# Design review: a minibinder for a bacterial polymerase nucleotidyl transferase domain-containing protein

The target is a bacterial polymerase nucleotidyl transferase domain-containing protein.

Target sequence: MRFNIDNFQNEIRALCEQLSVARLDLFGSAMTDEFNDESDLDFVVDFLPNQSNLLDRFLALQNHLQKIFNRRIDLITRKSIRNPYLKASIERTKKNVFASYS

Starting binder sequence: DRESVKFVLKEIKKLFKEFLKLRGNKHNREYIRVRRQLREYLFLLKELGIYDDFDFRKVMKEV

Predicted starting complex, target first:
């Protein structure tokens, strides 16, 4: 059963704006029929450039997403991804959840 | 900032112990989660230029 994130859009927008997020995408099992109550939510994030406190914002984003969804959150930055199979999986399954206009 | 670095360094130590316990079970969901989280924290510390402990280079090499 696929995860429906649409009901959380206002909360996610406010959070991403507060933390200077450029883009947030949901990917992985949440986008498949194998998703269940024990599944983690997988997100990939890009932060706006030239912003301070990257680590603080990453941890805050992860913690707040966990509170919003009451689930373990697997959060990765797009720049950290080196594995081509992970890259392909993200591109194949991703759903954009937030994007900032620059 | 300093408090977040302390937290992450502590988490890396915990995650690395778990990673070593699960090593060899590369298809295990917990192994995959632990490895991914460990790599992400190491990436974030690298972006901040915080590599004071030589042992973290060995961790990065194995993960």
């Amino acid at each position: 059963m696929r995860f429906n994130i649409d009901n959380f859009q206002n909360e996610i927008r406010a959070l991403c704006e507060q933390l200077s997020v450029a883009r947030l995408d949901l990917f992985g099992s949440a986008m498949t029929d194998e998703f269940n109550d024990e599944s983690d939510l997988d997100f990939v994030v890009d932060f706006l450039p030239n912003q301070s406190n990257l680590l603080d914002r990453f941890l805050a984003l992860q913690n707040h997403l966990q509170k919003i969804f009451n689930r373990r959150i697997d959060l990765i930055t797009r720049k950290s991804i080196r594995n081509p199979y992970l890259k392909a999986s993200i591109e194949r399954t991703k759903k954009n959840v937030f994007a900032s206009y620059s | 900032d300093r408090e977040s670095v302390k937290f992450v360094l502590k988490e890396i130590k915990k995650l690395f112990k778990e990673f070593l316990k699960l090593r060899g079970n590369k298809h295990n969901r917990e192994y995959i989660r632990v490895r991914r989280q460990l790599r992400e924290y190491l990436f974030l510390l690298k972006e901040l230029g915080i590599y004071d402990d030589f042992d973290f280079r060995k961790v990065m090499k194995e993960v």

Every structure and outcome here is computed, and none draws on a binding measurement.

## Candidate 1: F43Y/L48T

With F43Y/L48T, the binder is predicted to bind the target about as well as the starting design. Both positions lie on the binder's second helix. F43 rests against target K79 and S80, and tyrosine keeps those contacts while also reaching target T77. Threonine at 48 still meets target L55, although it is smaller and more polar than leucine. Elsewhere, binder Y41 loses its contact with target L59. Small gains and losses may be cancelling out, and the starting design remains the parent sequence.

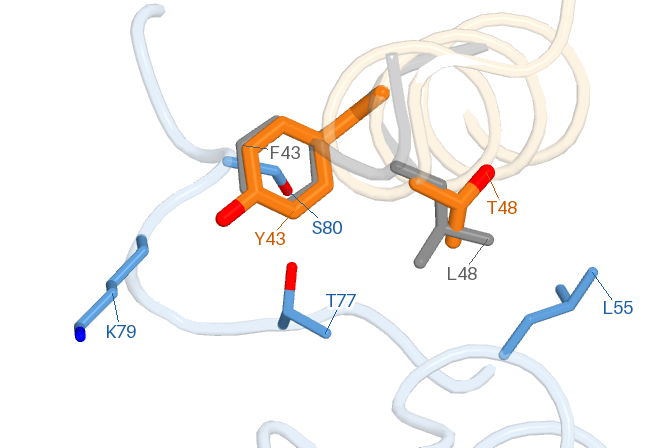
F43Y/L48T beside target L55, T77, K79 and S80, with old side chains in gray, new ones in orange and target residues in blue. Dashes in these pictures mark polar contacts in a single prediction; the discussion ignores those that don't recur across predictions.

## Candidate 2: V8M/E30D/Q37E

In silico, V8M/E30D/Q37E should lower affinity sharply, and the model cannot place the binder reliably. In the parent sequence, V8 on the first helix sits against target L55 and L59. On the second helix, E30 forms a salt bridge with target R72, and Q37 hydrogen-bonds to target Q62. Methionine may be too long for the space by the leucines, aspartate shortens the reach toward the arginine, and glutamate removes a hydrogen-bond donor while adding a charge. Any of these could contribute, and all three changes are dropped.

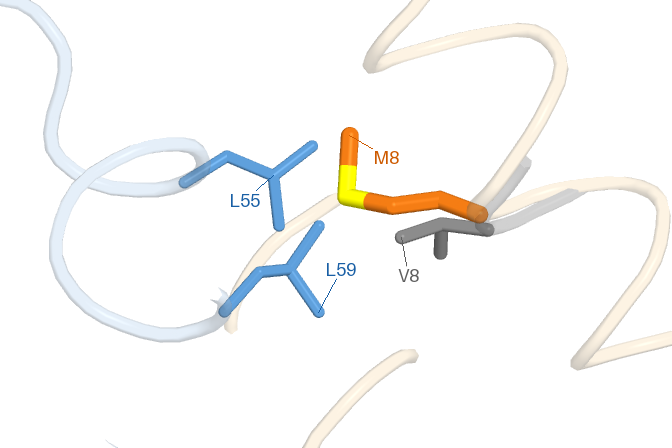
V8M near target L55 and L59, with the variant superimposed on the parent's pose.

## Candidate 3: E40Y/L44N

Compared with the parent sequence, E40Y/L44N is predicted to be far worse, with no dependable bound structure. These neighbors on the second helix are both closely engaged. Binder E40 lies against target F58, I76 and T77, and hydrogen-bonds to the backbone of T77 and the side chains of T77 and S80. Binder L44 nestles among target L54, L55 and F58. A tyrosine ring is unlikely to reproduce the carboxylate's hydrogen bonds, and asparagine brings a polar amide to a hydrophobic patch. The pair is discarded.

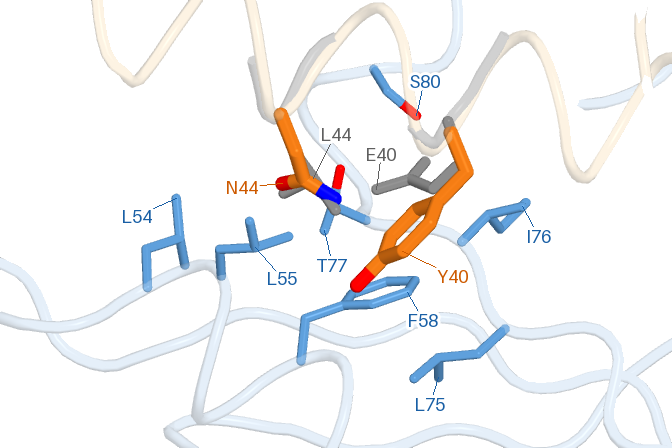
E40Y/L44N overlaid on the parent's pose, with target L54, L55, F58, I76, T77 and S80 among the residues drawn.

## Candidate 4: D1H/R33E

Carrying D1H/R33E, the binder is expected to bind much less readily, and its position on the target becomes uncertain. The N-terminal D1 sits near target D56, and R33 on the second helix leans against target R72. Both are like-charge pairs, so removing them looks helpful at first sight. However, this part of the target also carries the acids D40, D42 and D74, which may repel a glutamate at 33 more than R72 attracts it. The histidine's share of the loss is unknown, and neither change is kept.

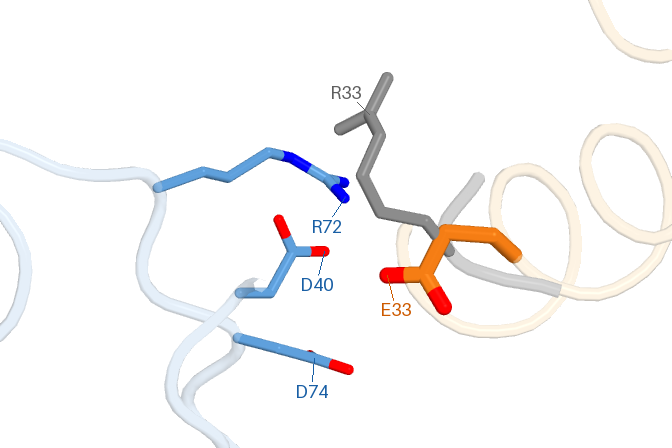
R33E shown with target D40, R72 and D74.

## Candidate 5: E40N/L44Y

By calculation, E40N/L44Y should weaken binding severely, leaving no trustworthy pose. Asparagine can form hydrogen bonds, but it is shorter than glutamate and uncharged, so it may fail to reach or satisfy target T77 and S80. Tyrosine at 44 is bulkier than the leucine that fits among target L54, L55 and F58. As in candidate 3, the two positions change together and their effects cannot be separated. The parent sequence stands.

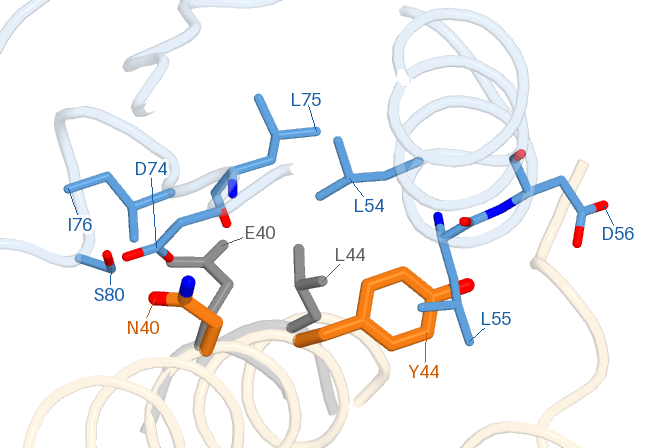
E40N/L44Y placed on the parent's pose, with target residues including L54, L55, L75, I76 and S80.

## Candidate 6: D1S/F43W

Against the parent sequence, D1S/F43W comes out better in the prediction. Serine removes the acidic side chain next to target D56, and the binder's first residue now hydrogen-bonds to that aspartate through both its side chain and its backbone. Tryptophan at 43 retains the contacts with target K79 and S80 and extends to T77.

Tyrosine also reaches T77 in candidate 1 without a net gain, so that contact alone may not account for the result. Trading repulsion for hydrogen bonds is a plausible benefit, as is the larger ring, but neither is tested alone. Both changes enter the parent sequence.

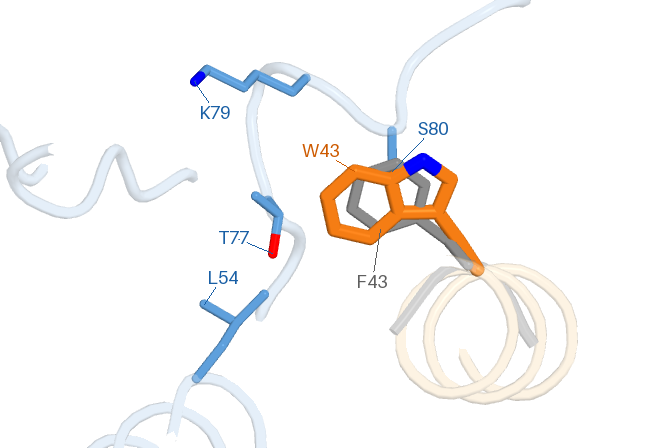
F43W shown with target L54, T77, K79 and S80.

## Candidate 7: R23K/N25D

With R23K/N25D, the binder is predicted to engage the target much as before. Position 23 is on the first helix, and position 25 is in the loop that follows. Neither has a lasting contact with the target before or after the change, which probably explains why exchanging one base for another and adding an acid matter so little. The changes are not carried forward.

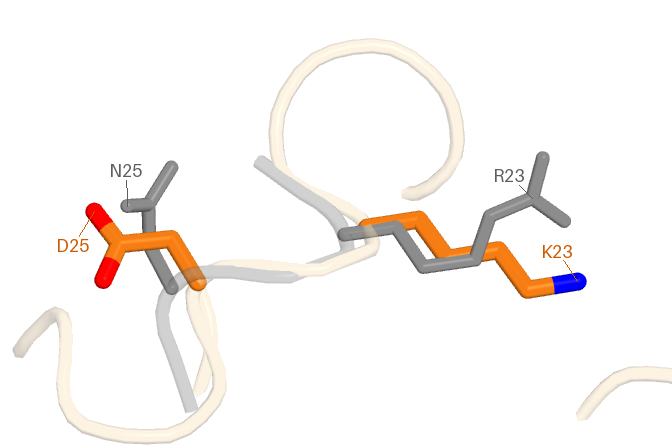
R23K/N25D, with no target residue near enough to be drawn.

## Candidate 8: R36F/Q37T/E40A

In the model, R36F/Q37T/E40A should reduce affinity greatly. A bound structure is still obtained, and it shows what the second helix gives up. Binder R36 forms a salt bridge with target D42 and rests on I76, whereas phenylalanine contacts target L86 instead. Threonine at 37 loses the hydrogen bond to target Q62 and finds no regular partner. Alanine at 40 only grazes target F58, L75 and S80, and has no side-chain group to make the glutamate's hydrogen bonds.

One new hydrophobic contact apparently cannot replace this set of polar interactions. The candidate is set aside.

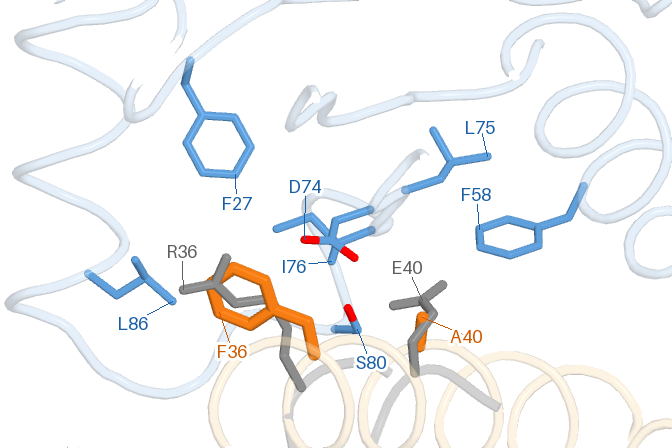
E40A and R36F, with target F58, D74, L75, I76, S80 and L86 among the residues shown.

## Candidate 9: R29I/E30L/R33K

Relative to the parent sequence, R29I/E30L/R33K is computed to be roughly equivalent. All three changes are on the second helix, where position 29 stays clear of the target with either side chain. Leucine at 30 gives up the salt bridge to target R72. Lysine at 33 no longer leans on that arginine, and instead forms salt bridges with target D40, D42 and D74, also lying against D74.

The new bridges may offset the lost one. They also support the idea that position 33 faces a mainly acidic surface, and the outcome suggests that binder E30 is dispensable in this setting. With no clear gain, the parent sequence is retained.

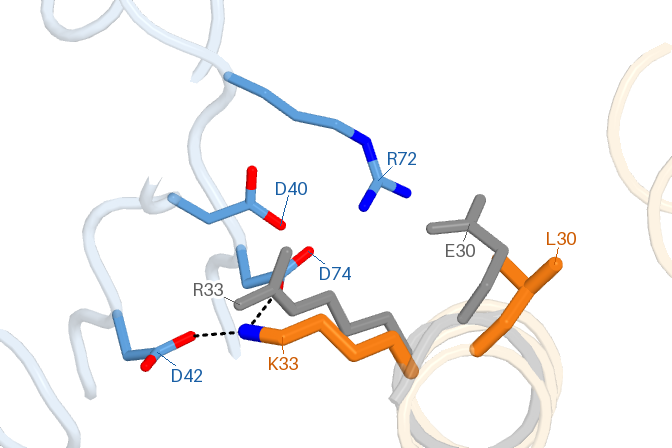
R33K and E30L shown with target D40, D42, R72 and D74.

## Candidate 10: R33N/E40L/L44M

Given R33N/E40L/L44M, the binder is expected to bind far less readily, and no convincing complex emerges. Asparagine removes the positive charge near the target's acids. Leucine at 40 offers nonpolar bulk but no side-chain hydrogen bonds for target T77 and S80. Methionine at 44 remains hydrophobic, though its shape differs from leucine's. The loss of E40 is a likely cause, given the earlier changes there, but the other two may contribute. None is adopted.

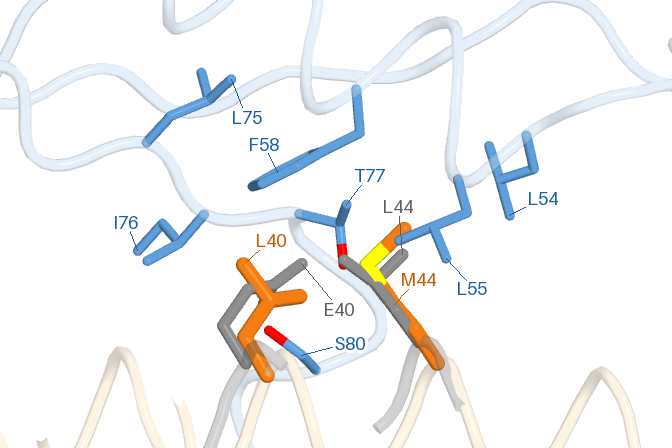
E40L/L44M, with target L54, L55, F58, I76, T77 and S80 among the residues drawn.

## Candidate 11: N28S/Q37R/L48I

In silico, N28S/Q37R/L48I should raise affinity for the target. Position 28, in the loop before the second helix, makes no persistent contact as either residue. Arginine at 37 exchanges the glutamine's hydrogen bond to target Q62 for one to the backbone of target I73. Isoleucine at 48 maintains the contact with target L55, and neighboring binder E47 now touches target L54.

Arginine's long side chain is well suited to donating a hydrogen bond to an exposed strand backbone, and isoleucine may seat the end of the helix a little differently. The gain belongs to the three changes as a group, and all join the parent sequence.

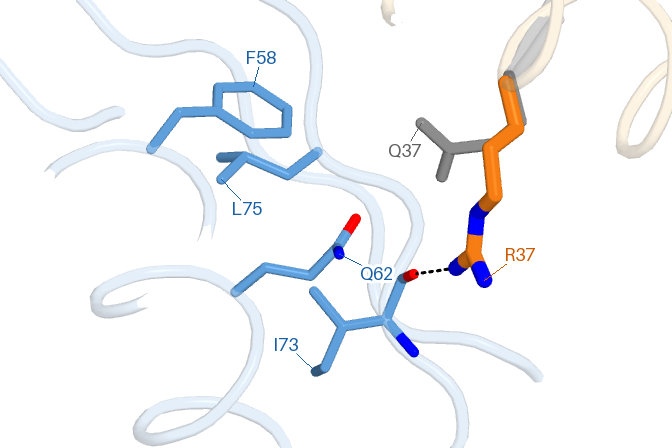
Q37R shown with target F58, Q62, I73 and L75.

## Candidate 12: S1H/F7P/E40R

Set against the new parent sequence, S1H/F7P/E40R is predicted to be much worse, and the binder has no well-defined placement. Histidine replaces the serine that hydrogen-bonds to target D56. Proline removes the ring that covers target L59 and, lacking a backbone NH, may distort the first helix. Arginine at 40 puts a long, positive hydrogen-bond donor where glutamate accepts bonds from target T77 and S80. Each is a credible liability, and the candidate is dropped.

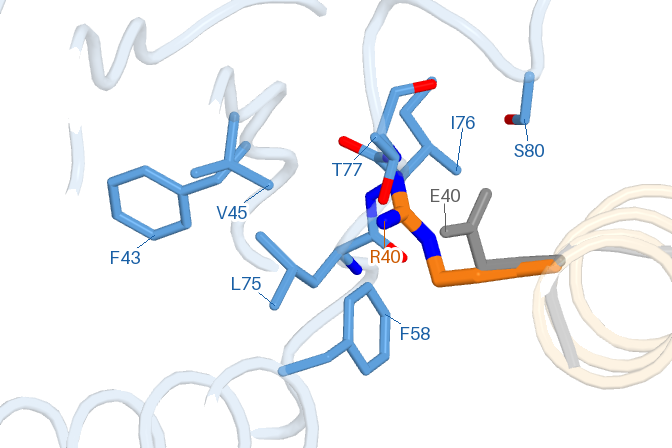
E40R superimposed on the parent's pose, with target residues including F58, L75, I76, T77 and S80.

## Candidate 13: S4A/I50A/F54P

With S4A/I50A/F54P, the binder is predicted to hold the target about as before. On the first helix, S4 touches target L55 and hydrogen-bonds to D56. Alanine loses that bond but lies against both residues, suggesting that a small side chain is enough here. Binder positions 50, in a loop, and 54, on the third helix, have no sustained target contact in either form. The parent sequence is unchanged.

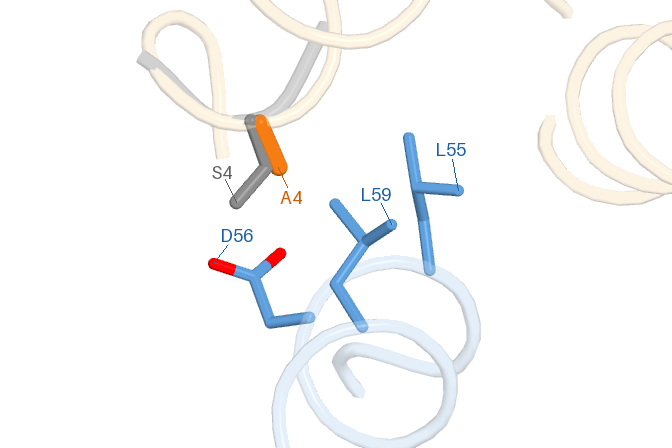
S4A shown with target L55, D56 and L59.

## Candidate 14: V8D/R33G

By calculation, V8D/R33G should cut affinity steeply, with no reliable bound arrangement. Aspartate at 8 places a charge where valine meets target L55 and L59, a costly setting for a group that prefers water. In the current parent, R33 lies against target D40 and R72 and forms a salt bridge with D40, despite the like charge of R72. Glycine removes those contacts and may loosen the helix. Either change could be responsible, and both are discarded.

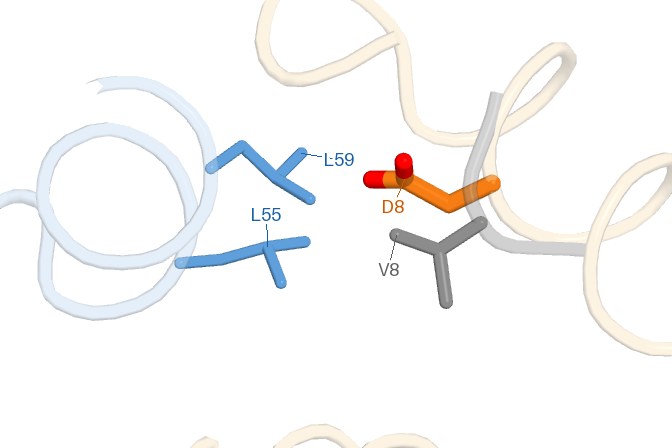
V8D beside target L55 and L59, with the variant overlaid on the parent's pose.

## Candidate 15: F19Y/V59I

Compared with the parent sequence, F19Y/V59I is predicted to be about equal. Binder position 19 on the first helix gains a hydroxyl, and position 59 on the third gains one carbon. Neither engages the target before or after, so these conservative changes probably leave the binding surface intact. They are not kept.

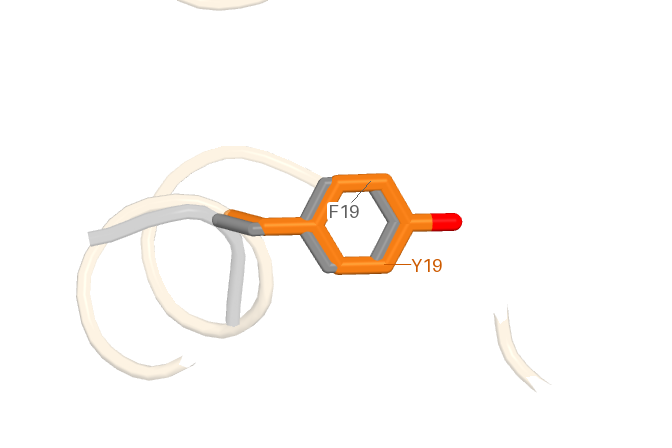
F19Y, with no target residue within drawing range.

## Candidate 16: K46R/F54P

Carrying K46R/F54P, the binder is expected to bind essentially as before. Although position 46 is on the second helix, neither lysine nor arginine makes a stable target contact there. Proline at binder position 54 again stays off the target and is tolerated, as in candidate 13, though this does not establish that it is harmless to folding. The parent sequence stays.

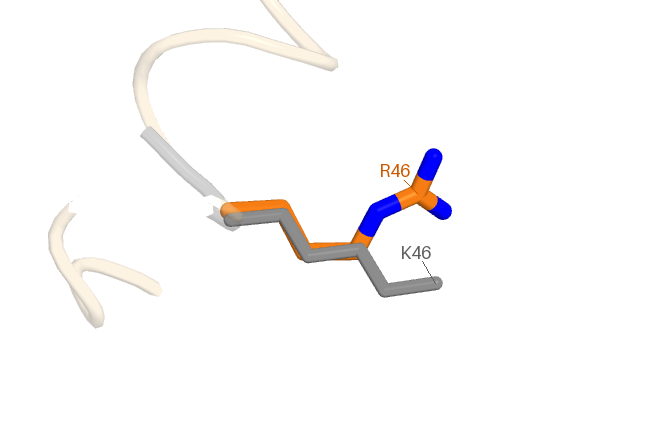
K46R, with no target residue close enough to appear.

## Candidate 17: L9I/M60A/E62I

In the model, L9I/M60A/E62I should not appreciably alter affinity. Binder position 9 on the first helix and positions 60 and 62 on the third lack regular target contacts with either set of side chains. Elsewhere, binder R36 loses its salt bridge to target D74. The local contacts do not explain that shift, and it carries no evident penalty. These changes are not adopted.

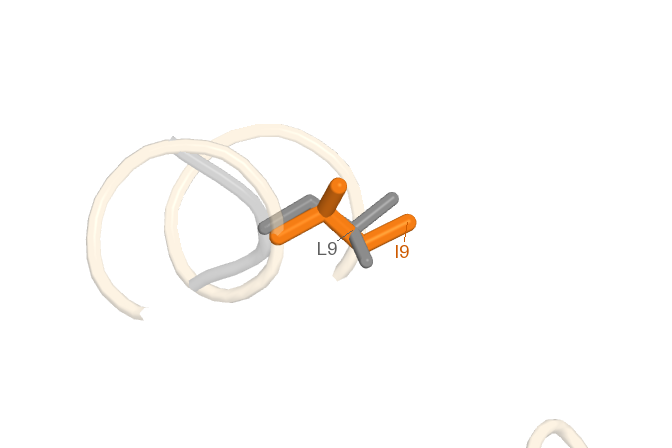
L9I, with no target residue nearby to draw.

## The resulting design

The best design is candidate 11, which carries D1S/N28S/Q37R/F43W/L48I relative to the start. It is predicted to bind better than the starting design, and its interface is modelled with confidence.

Final binder sequence: SRESVKFVLKEIKKLFKEFLKLRGNKHSREYIRVRRRLREYLWLLKEIGIYDDFDFRKVMKEV

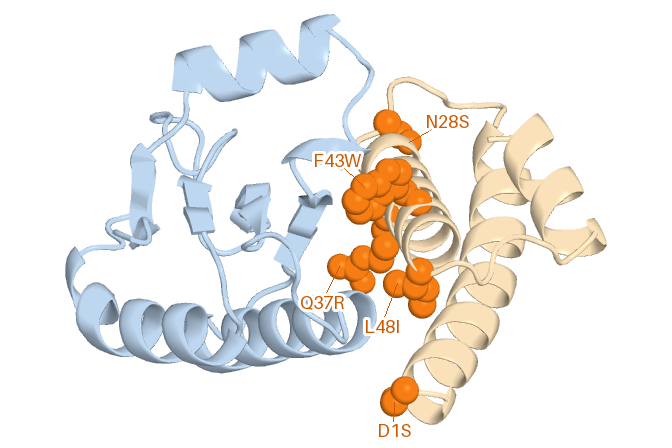
The whole final complex, with the target in pale blue, the binder in pale orange and side chains that differ from the start as orange spheres.

## What the target wants from a binder

The predictions favor keeping glutamate at binder position 40, where it packs against target F58, I76 and T77 and hydrogen-bonds to T77 and S80. Every candidate that replaces it fares far worse, although each has other changes too. They also favor hydrophobic side chains over target L54, L55, F58 and L59, supplied by binder F7, V8, Y41, L44 and I48. Valine at 8 and leucine at 44 are the safest choices, since larger and more polar replacements appear only in much poorer candidates.

Around this core, the favored design has serine at 1 for target D56, a small residue at 4, and a large aromatic at 43 for target T77, K79 and S80. Arginine or lysine at 33 and arginine at 36 suit the target's acidic D40, D42 and D74, while arginine at 37 reaches the backbone of target I73. The salt bridge from binder E30 to target R72 appears negotiable.

The predictions argue against an acid at 8 or 33, proline at 7, and trading the polar contacts at 36, 37 and 40 for small or nonpolar side chains, with the caution that these changes are all tested in combination. Candidates that alter only positions away from the target bring no predicted gain.